# Designing a nanobody against glutathione S-transferase U25

The target was the C-terminal domain of glutathione S-transferase U25 from Arabidopsis thaliana.

Target sequence: DPYQRAQAKFWGDFIDKKVYASARLIWGAKGEEHEAGKKEFIEILKTLESELGDKTYFGGETFGYVDIALIGFYSWFEAYEKFGSFSIEAECPKLIAWGKRCVERESVAKSLPDSEKIIKF

Starting nanobody, numbered sequentially along the chain: EVQLLESGGGEVQPGGSLRLSCAASGFTVEDYIMHWYRQAPGKQREWVSTILFLGTTVYASSVKGRFTISRDNAKNTLYLQMSSLRAEDTAVYYCAKDKPRGPYPYLEYYWGQGTLVTVKP

Computed backbone of the complex, before any changes:
Amino acid sequence: DPYQRAQAKFWGDFIDKKVYASARLIWGAKGEEHEAGKKEFIEILKTLESELGDKTYFGGETFGYVDIALIGFYSWFEAYEKFGSFSIEAECPKLIAWGKRCVERESVAKSLPDSEKIIKF
Amino acid sequence: EVQLLESGGGEVQPGGSLRLSCAASGFTVEDYIMHWYRQAPGKQREWVSTILFLGTTVYASSVKGRFTISRDNAKNTLYLQMSSLRAEDTAVYYCAKDKPRGPYPYLEYYWGQGTLVTVKP
């Protein structure tokens, strides 16, 4: 379906550009730039949570392209929370539930770095 | 493919004003975090200002209240309005676009060639 392919490309591009860049400010910036980056990161995740809605995955009943794009960042969520001193679960509980569903898949679990190793990094 | 062309630099008296422009091509300015940096002779390049995806602006303390970053999405152009200029603002000013590189917080930018601002003593 061309419409569904265009939607997946849009959200994949959205994730690659905006989640990455705002998360980077949580790690790499200080002062007002850090706080602004954190604020925008939270709003970007809320936008994604709204797109997820009540679906099991971003692809609906199936794990799809958009899910693949975002799940790579999920392993880093705990690190972002530590460096930014905030809770993603408090802000975006459906995304956390989504991430937990995704990592129950053996192929995803084997592909993600251990969150404990990311935090010690 | 990505190109950033700064303009608007020149000589100005202390207390004067200049407006710098950064014409962008190969990407849409609105889709990326954009920055201004500057480099005075013999010094390291220093951060000046950032505009984030949702329009949040942040500034280095040395320029806060005097400089304003903005963008015009119709012209695909980033601006830096500088006022109350001081001798220490003399520098080559660069606009910069984030270069996303996965979830790891590695800060890379595309840079323009710069525009010289000279504030006379």

Every structure and effect on binding described here was a computational prediction, not a measurement.

## The binder's CDR3 and target Arg24

With D98W installed in CDR3, the nanobody was predicted to be an inferior binder. Neither it nor the starting design could be placed reliably on the target, so no contacts explained the result. The starting design remained the template, the best design so far, from which the next variant was made.

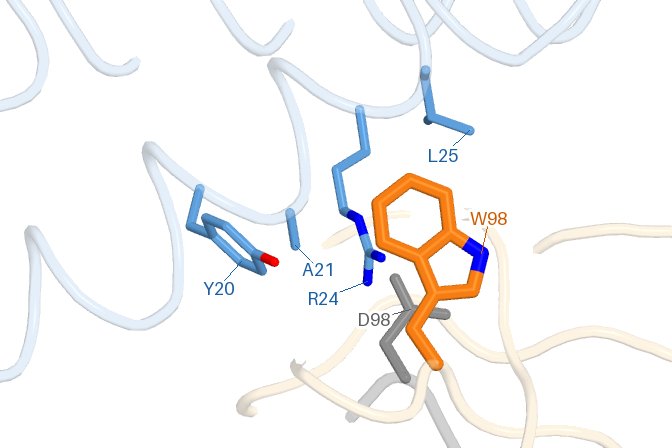
D98W near target Tyr20, Ala21, Arg24 and Leu25, with the old side chain gray, the new one orange and target residues blue. In every panel, a dashed line is a polar contact in that particular model; the text follows the consensus of the predictions, so the two can differ.

The K99E variant, altered at the next position, was predicted to bind more tightly than the template. The binder now had a credible placement, although Glu99 only grazed target Arg24. Trading a positive charge for a negative one may have eased the loop's approach to that arginine. K99E was carried forward.

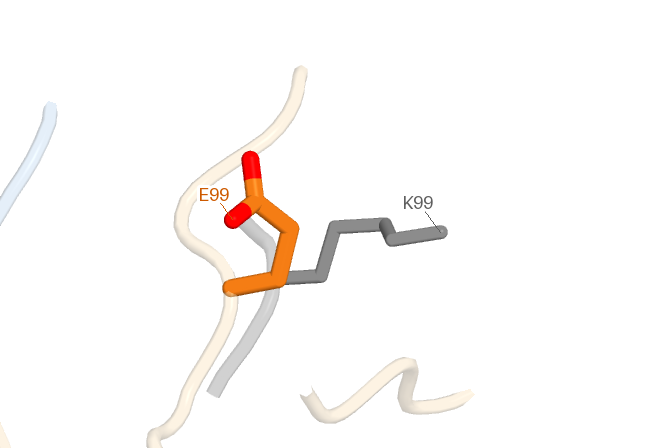
K99E, with no target residue close enough to be drawn.

The modelled interface for Y106P, further along CDR3, was likely worse than the template's. The backbone of Tyr106 had hydrogen-bonded to target Arg24, whereas Pro106 merely brushed target Tyr20. Backbone hydrogen bonds from binder Thr56 to target Glu40 and from binder Gly102 to target Tyr20 also disappeared, despite new packing elsewhere. Proline restricts the backbone and may have disturbed the loop shape of this particular template, which was retained.

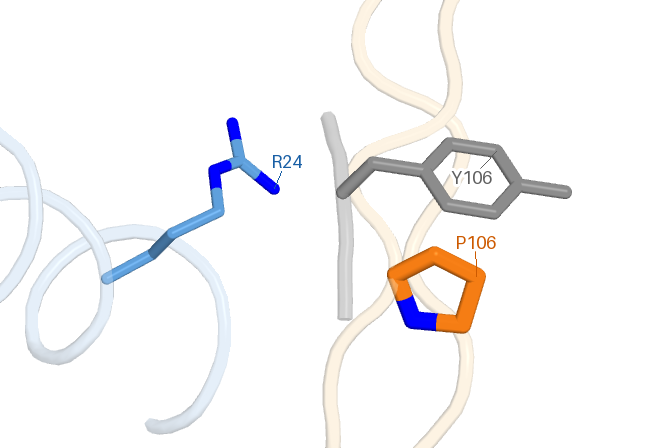
Y106P beside target Arg24.

## Packing by CDR2 and CDR3

With F53E installed in CDR2, the nanobody was predicted to be a superior binder. Phe53 had rested against target Lys18, Ala21 and Ile44. Glu53 kept the Lys18 contact and a backbone hydrogen bond to target Glu40, but brought its negative charge close to that same glutamate.

Elsewhere, binder Leu54 shifted from target Glu43 to Ile44, and binder Pro103 and Pro105 gained contacts with target Phe73 and Phe121, respectively. CDR3 lost its backbone hydrogen bonds to target Tyr20. The benefit may have come from this repacking, since the glutamate's own contacts did not explain it. F53E joined K99E in the template.

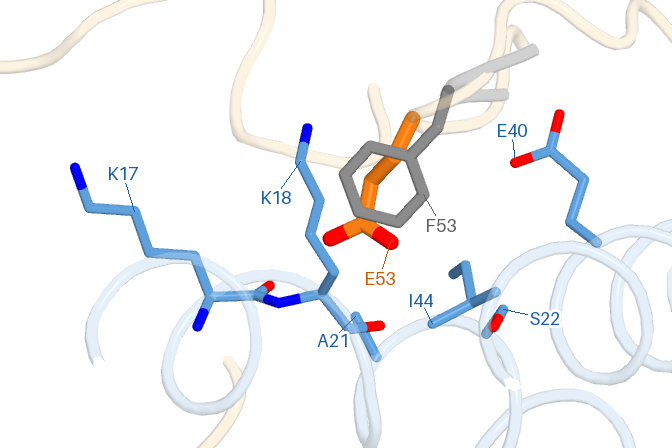
F53E among target Lys18, Ala21, Glu40 and Ile44.

The CDR3 variant P105F was expected to bind far more weakly than the template. Pro105 had lain against target Trp27 and Phe121, and with phenylalanine there the binder had no dependable placement. Proline both stiffens a loop and fits well against aromatic rings, and the larger residue may have upset either role. Pro105 stayed.

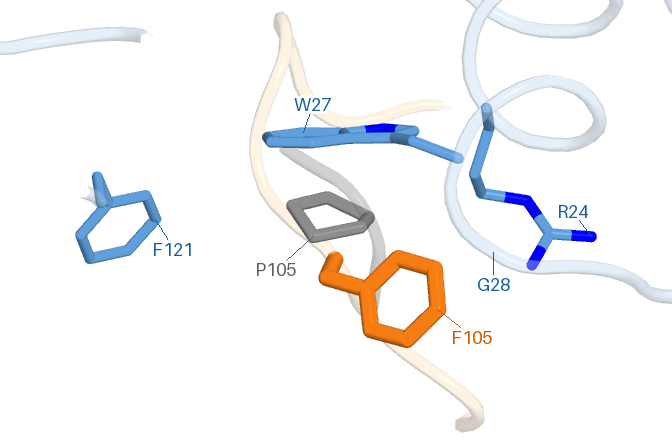
P105F near target Arg24, Trp27, Gly28 and Phe121.

For L52G in CDR2, the computed interface was likely much worse than the template's. Leu52 had nestled against target Leu25, Ala36 and Glu40, while the glycine variant could not be positioned with confidence. Removing the side chain probably emptied a largely hydrophobic contact and loosened the backbone. Leu52 was kept.

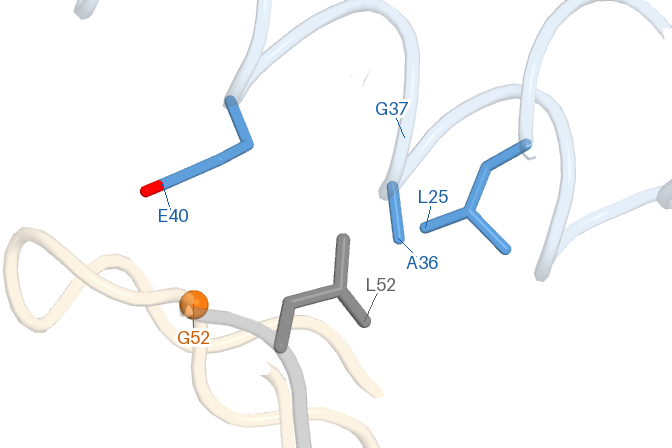
L52G facing target Leu25, Ala36, Gly37 and Glu40.

## The flanks of CDR2 and binder position 100

With T50N installed, the nanobody was predicted to be a roughly equivalent binder. Asn50 hydrogen-bonded to target Glu33 as Thr50 had, suggesting that either small donor could serve this carboxylate. Elsewhere, binder Glu30 and Leu54 gained contacts while binder Leu107 lost some. The template kept Thr50.

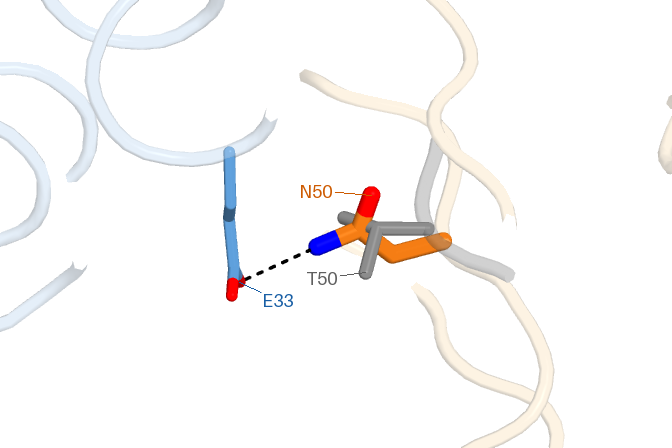
T50N beside target Glu33.

Against the template, the CDR3 variant P100N was predicted to bind far more weakly. Pro100 had pressed against target Arg24, and asparagine left the binder without a reliable position. The proline ring may have supplied both a packing surface and a useful backbone constraint. The replacement was discarded.

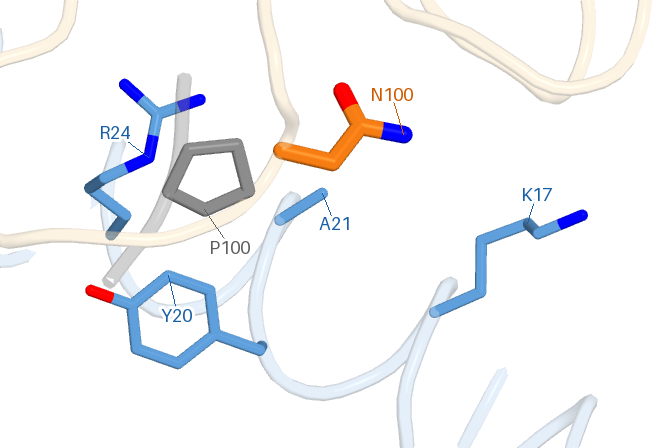
P100N near target Lys17, Tyr20, Ala21 and Arg24.

The modelled interface for Y59N, at the end of CDR2, was likely on a par with the template's. Tyrosine and asparagine each made only marginal contact with target Glu32, so the aromatic ring appeared to contribute little. Small packing changes elsewhere brought no net benefit, and Tyr59 remained.

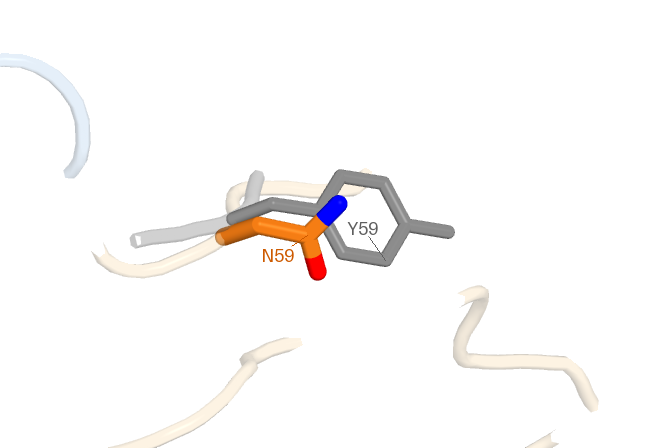
Y59N, with no target residue near enough to be shown.

With P100K installed, the nanobody was predicted to be a greatly inferior binder. In place of proline's packing against target Arg24, there was again no trustworthy arrangement of the complex. Lysine might have been repelled by the arginine, but neutral asparagine had also fared badly, making loss of proline the simpler inference. The template was unchanged.

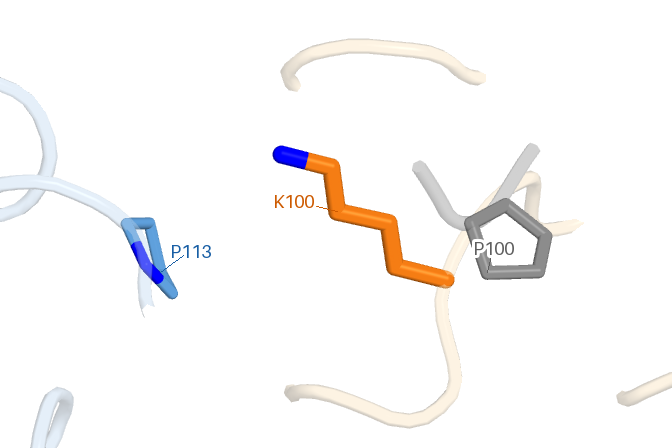
P100K with target Pro113, the old binder laid onto the new pose.

## The target helices around Ala21 and Glu33

The variant combining E53F and V58A in CDR2 with D98W in CDR3 was predicted to bind far more tightly than the template. Asp98 had formed a salt bridge with target Arg24, whereas Trp98 spread across target Ala21, Arg24 and Leu25. A broad indole ring suits such a patch of aliphatic side chains and arginine stem.

The restored Phe53 lay against target Lys17, Lys18 and Ala21, keeping the backbone bond to target Glu40 without the nearby like charge. Ala58 touched target Glu32 and Glu33, as valine had. Binder Trp47 gained packing and a hydrogen bond with target Glu33. At target Lys17, packing by binder Tyr32 replaced the contact and salt bridge made by binder Asp31.

No single replacement could take the credit. D98W alone had been unfavorable in the starting design, and glutamate had earlier outperformed Phe53, so the surrounding sequence probably mattered. All three replacements entered the template alongside K99E.

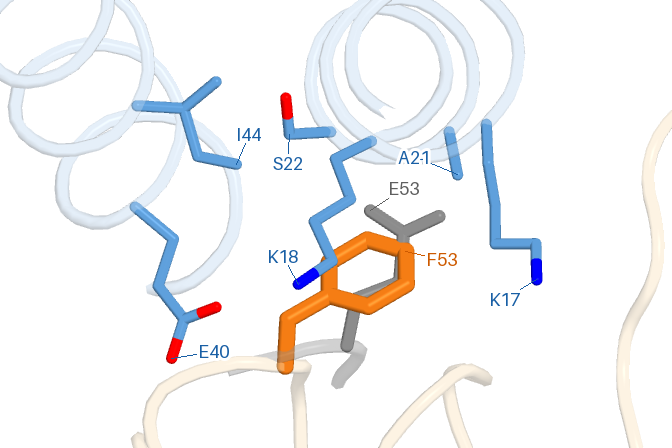
E53F among target Lys17, Lys18, Ala21 and Glu40.

## The tyrosines of CDR3 and CDR1

On this template, the computed interface for Y106P was likely about as good as before. Neither Tyr106 nor Pro106 held a lasting contact with the target, and binder Arg101 gained packing against target Tyr20. Position 106 now had no hydrogen bond to lose, which may explain why the same replacement had been costly earlier. It was not adopted.

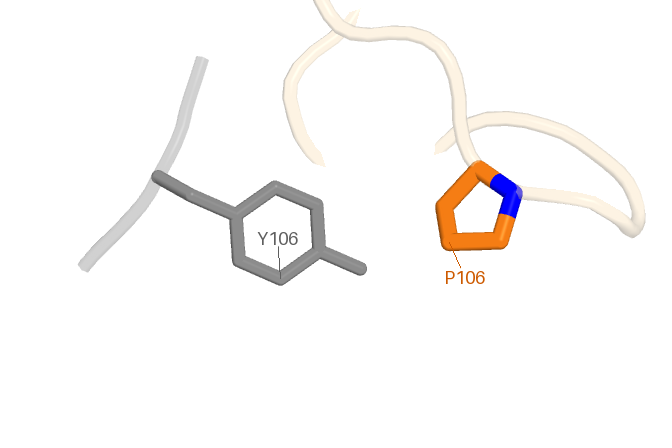
Y106P, the old binder laid onto the new pose, with no target residue close enough to be drawn.

With Y104S installed, the nanobody was expected to be a comparable binder. Tyr104 had only skimmed target Tyr20, and Ser104 made no persistent contact, so the ring seemed dispensable here. The template kept Tyr104.

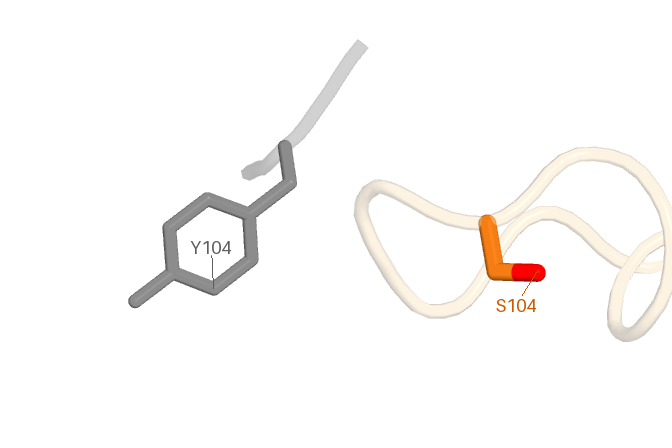
Y104S, the old binder laid onto the new pose, with no target residue near enough to be shown.

The variant carrying Y32A in CDR1 together with Y104D and Y106P was predicted to bind far more weakly than the template. Ala32 lost the tyrosine's packing against target Lys17. Asp104 stayed at the fringe of target Tyr20, and position 106 still made no stable contact. Binder Trp47 lost its hydrogen bond to target Glu33 and binder Leu54 left target Glu43, although binder Pro100 and Pro103 gained packing.

Y32A was a plausible cause, because positions 104 and 106 had each tolerated a replacement on this template. However, the new charge at 104 or the combination itself could also have been responsible. None of the three was kept.

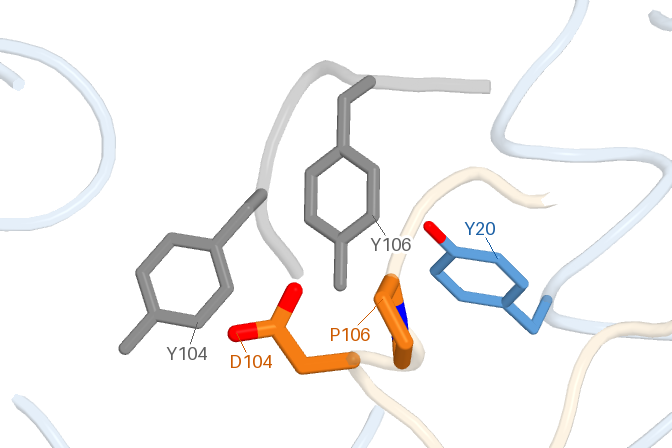
Y104D and Y106P with target Tyr20, the old binder laid onto the new pose.

## Binder positions 58, 98 and 100

The modelled interface for A58V, W98D and P100L together was likely far worse than the template's. Asp98 recovered the salt bridge to target Arg24 but gave up tryptophan's broad packing. Val58 touched target Glu32 but not Glu33, and binder Trp47 and Thr50 both lost their hydrogen bonds to Glu33. Leu100 met target Tyr20, Ala21 and Arg24 just as proline had, though it could not impose the same backbone constraint.

New contacts, including a salt bridge from binder Asp31 to target Lys18, did not compensate. The loss could not be assigned to any one replacement, and the template stood.

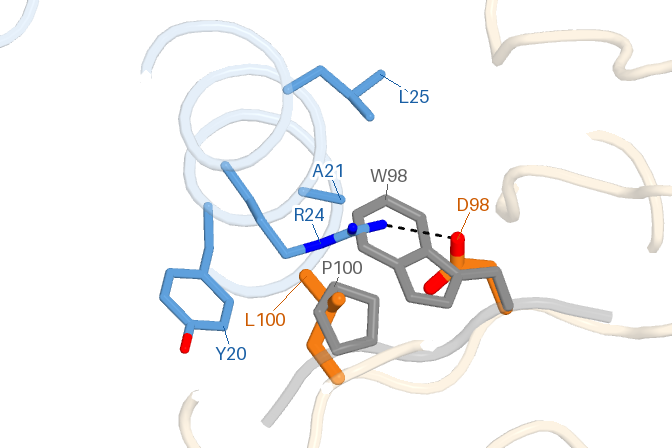
P100L and W98D against target Tyr20, Ala21, Arg24 and Leu25.

## The whole interface

The best design carried V58A, D98W and K99E, with position 53 back at its original phenylalanine. It had a confidently modelled interface and was predicted to bind far better than the starting design.

Final sequence: EVQLLESGGGEVQPGGSLRLSCAASGFTVEDYIMHWYRQAPGKQREWVSTILFLGTTAYASSVKGRFTISRDNAKNTLYLQMSSLRAEDTAVYYCAKWEPRGPYPYLEYYWGQGTLVTVKP

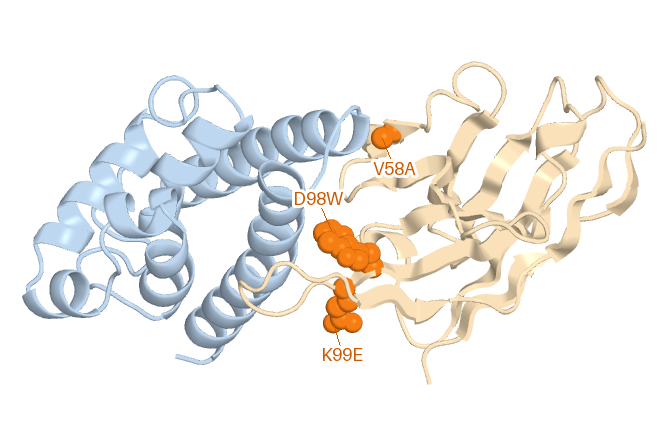
The final complex, with the target pale blue, the binder pale orange and side chains that differ from the start as orange spheres.

Along the target helix from Lys17 to Leu25, the predictions favored aromatic and nonpolar binder side chains: Trp98 and Pro100 around Ala21 and Arg24, with Tyr32, Ile33 and Phe53 alongside. Support for Trp98 and Phe53 came only in combination with Ala58. At neighboring binder position 99, glutamate was preferred to lysine.

On the target's acidic helix, the favored design placed hydrophobic Leu52 against Ala36 and Glu40, while the binder backbone from 53 to 56 hydrogen-bonded to Glu40. Binder His35, Trp47 and Thr50 donated hydrogen bonds to target Glu33, with small Ala58 packed beside them, and binder Lys64 paired with target Glu32.

The predictions disfavored stripping the side chain from binder Leu52 or replacing Pro100 or Pro105, as well as the combinations that removed Tyr32 or Trp98. They were more tolerant of single replacements at binder positions 59 and 104, where the side chains hardly reached the target.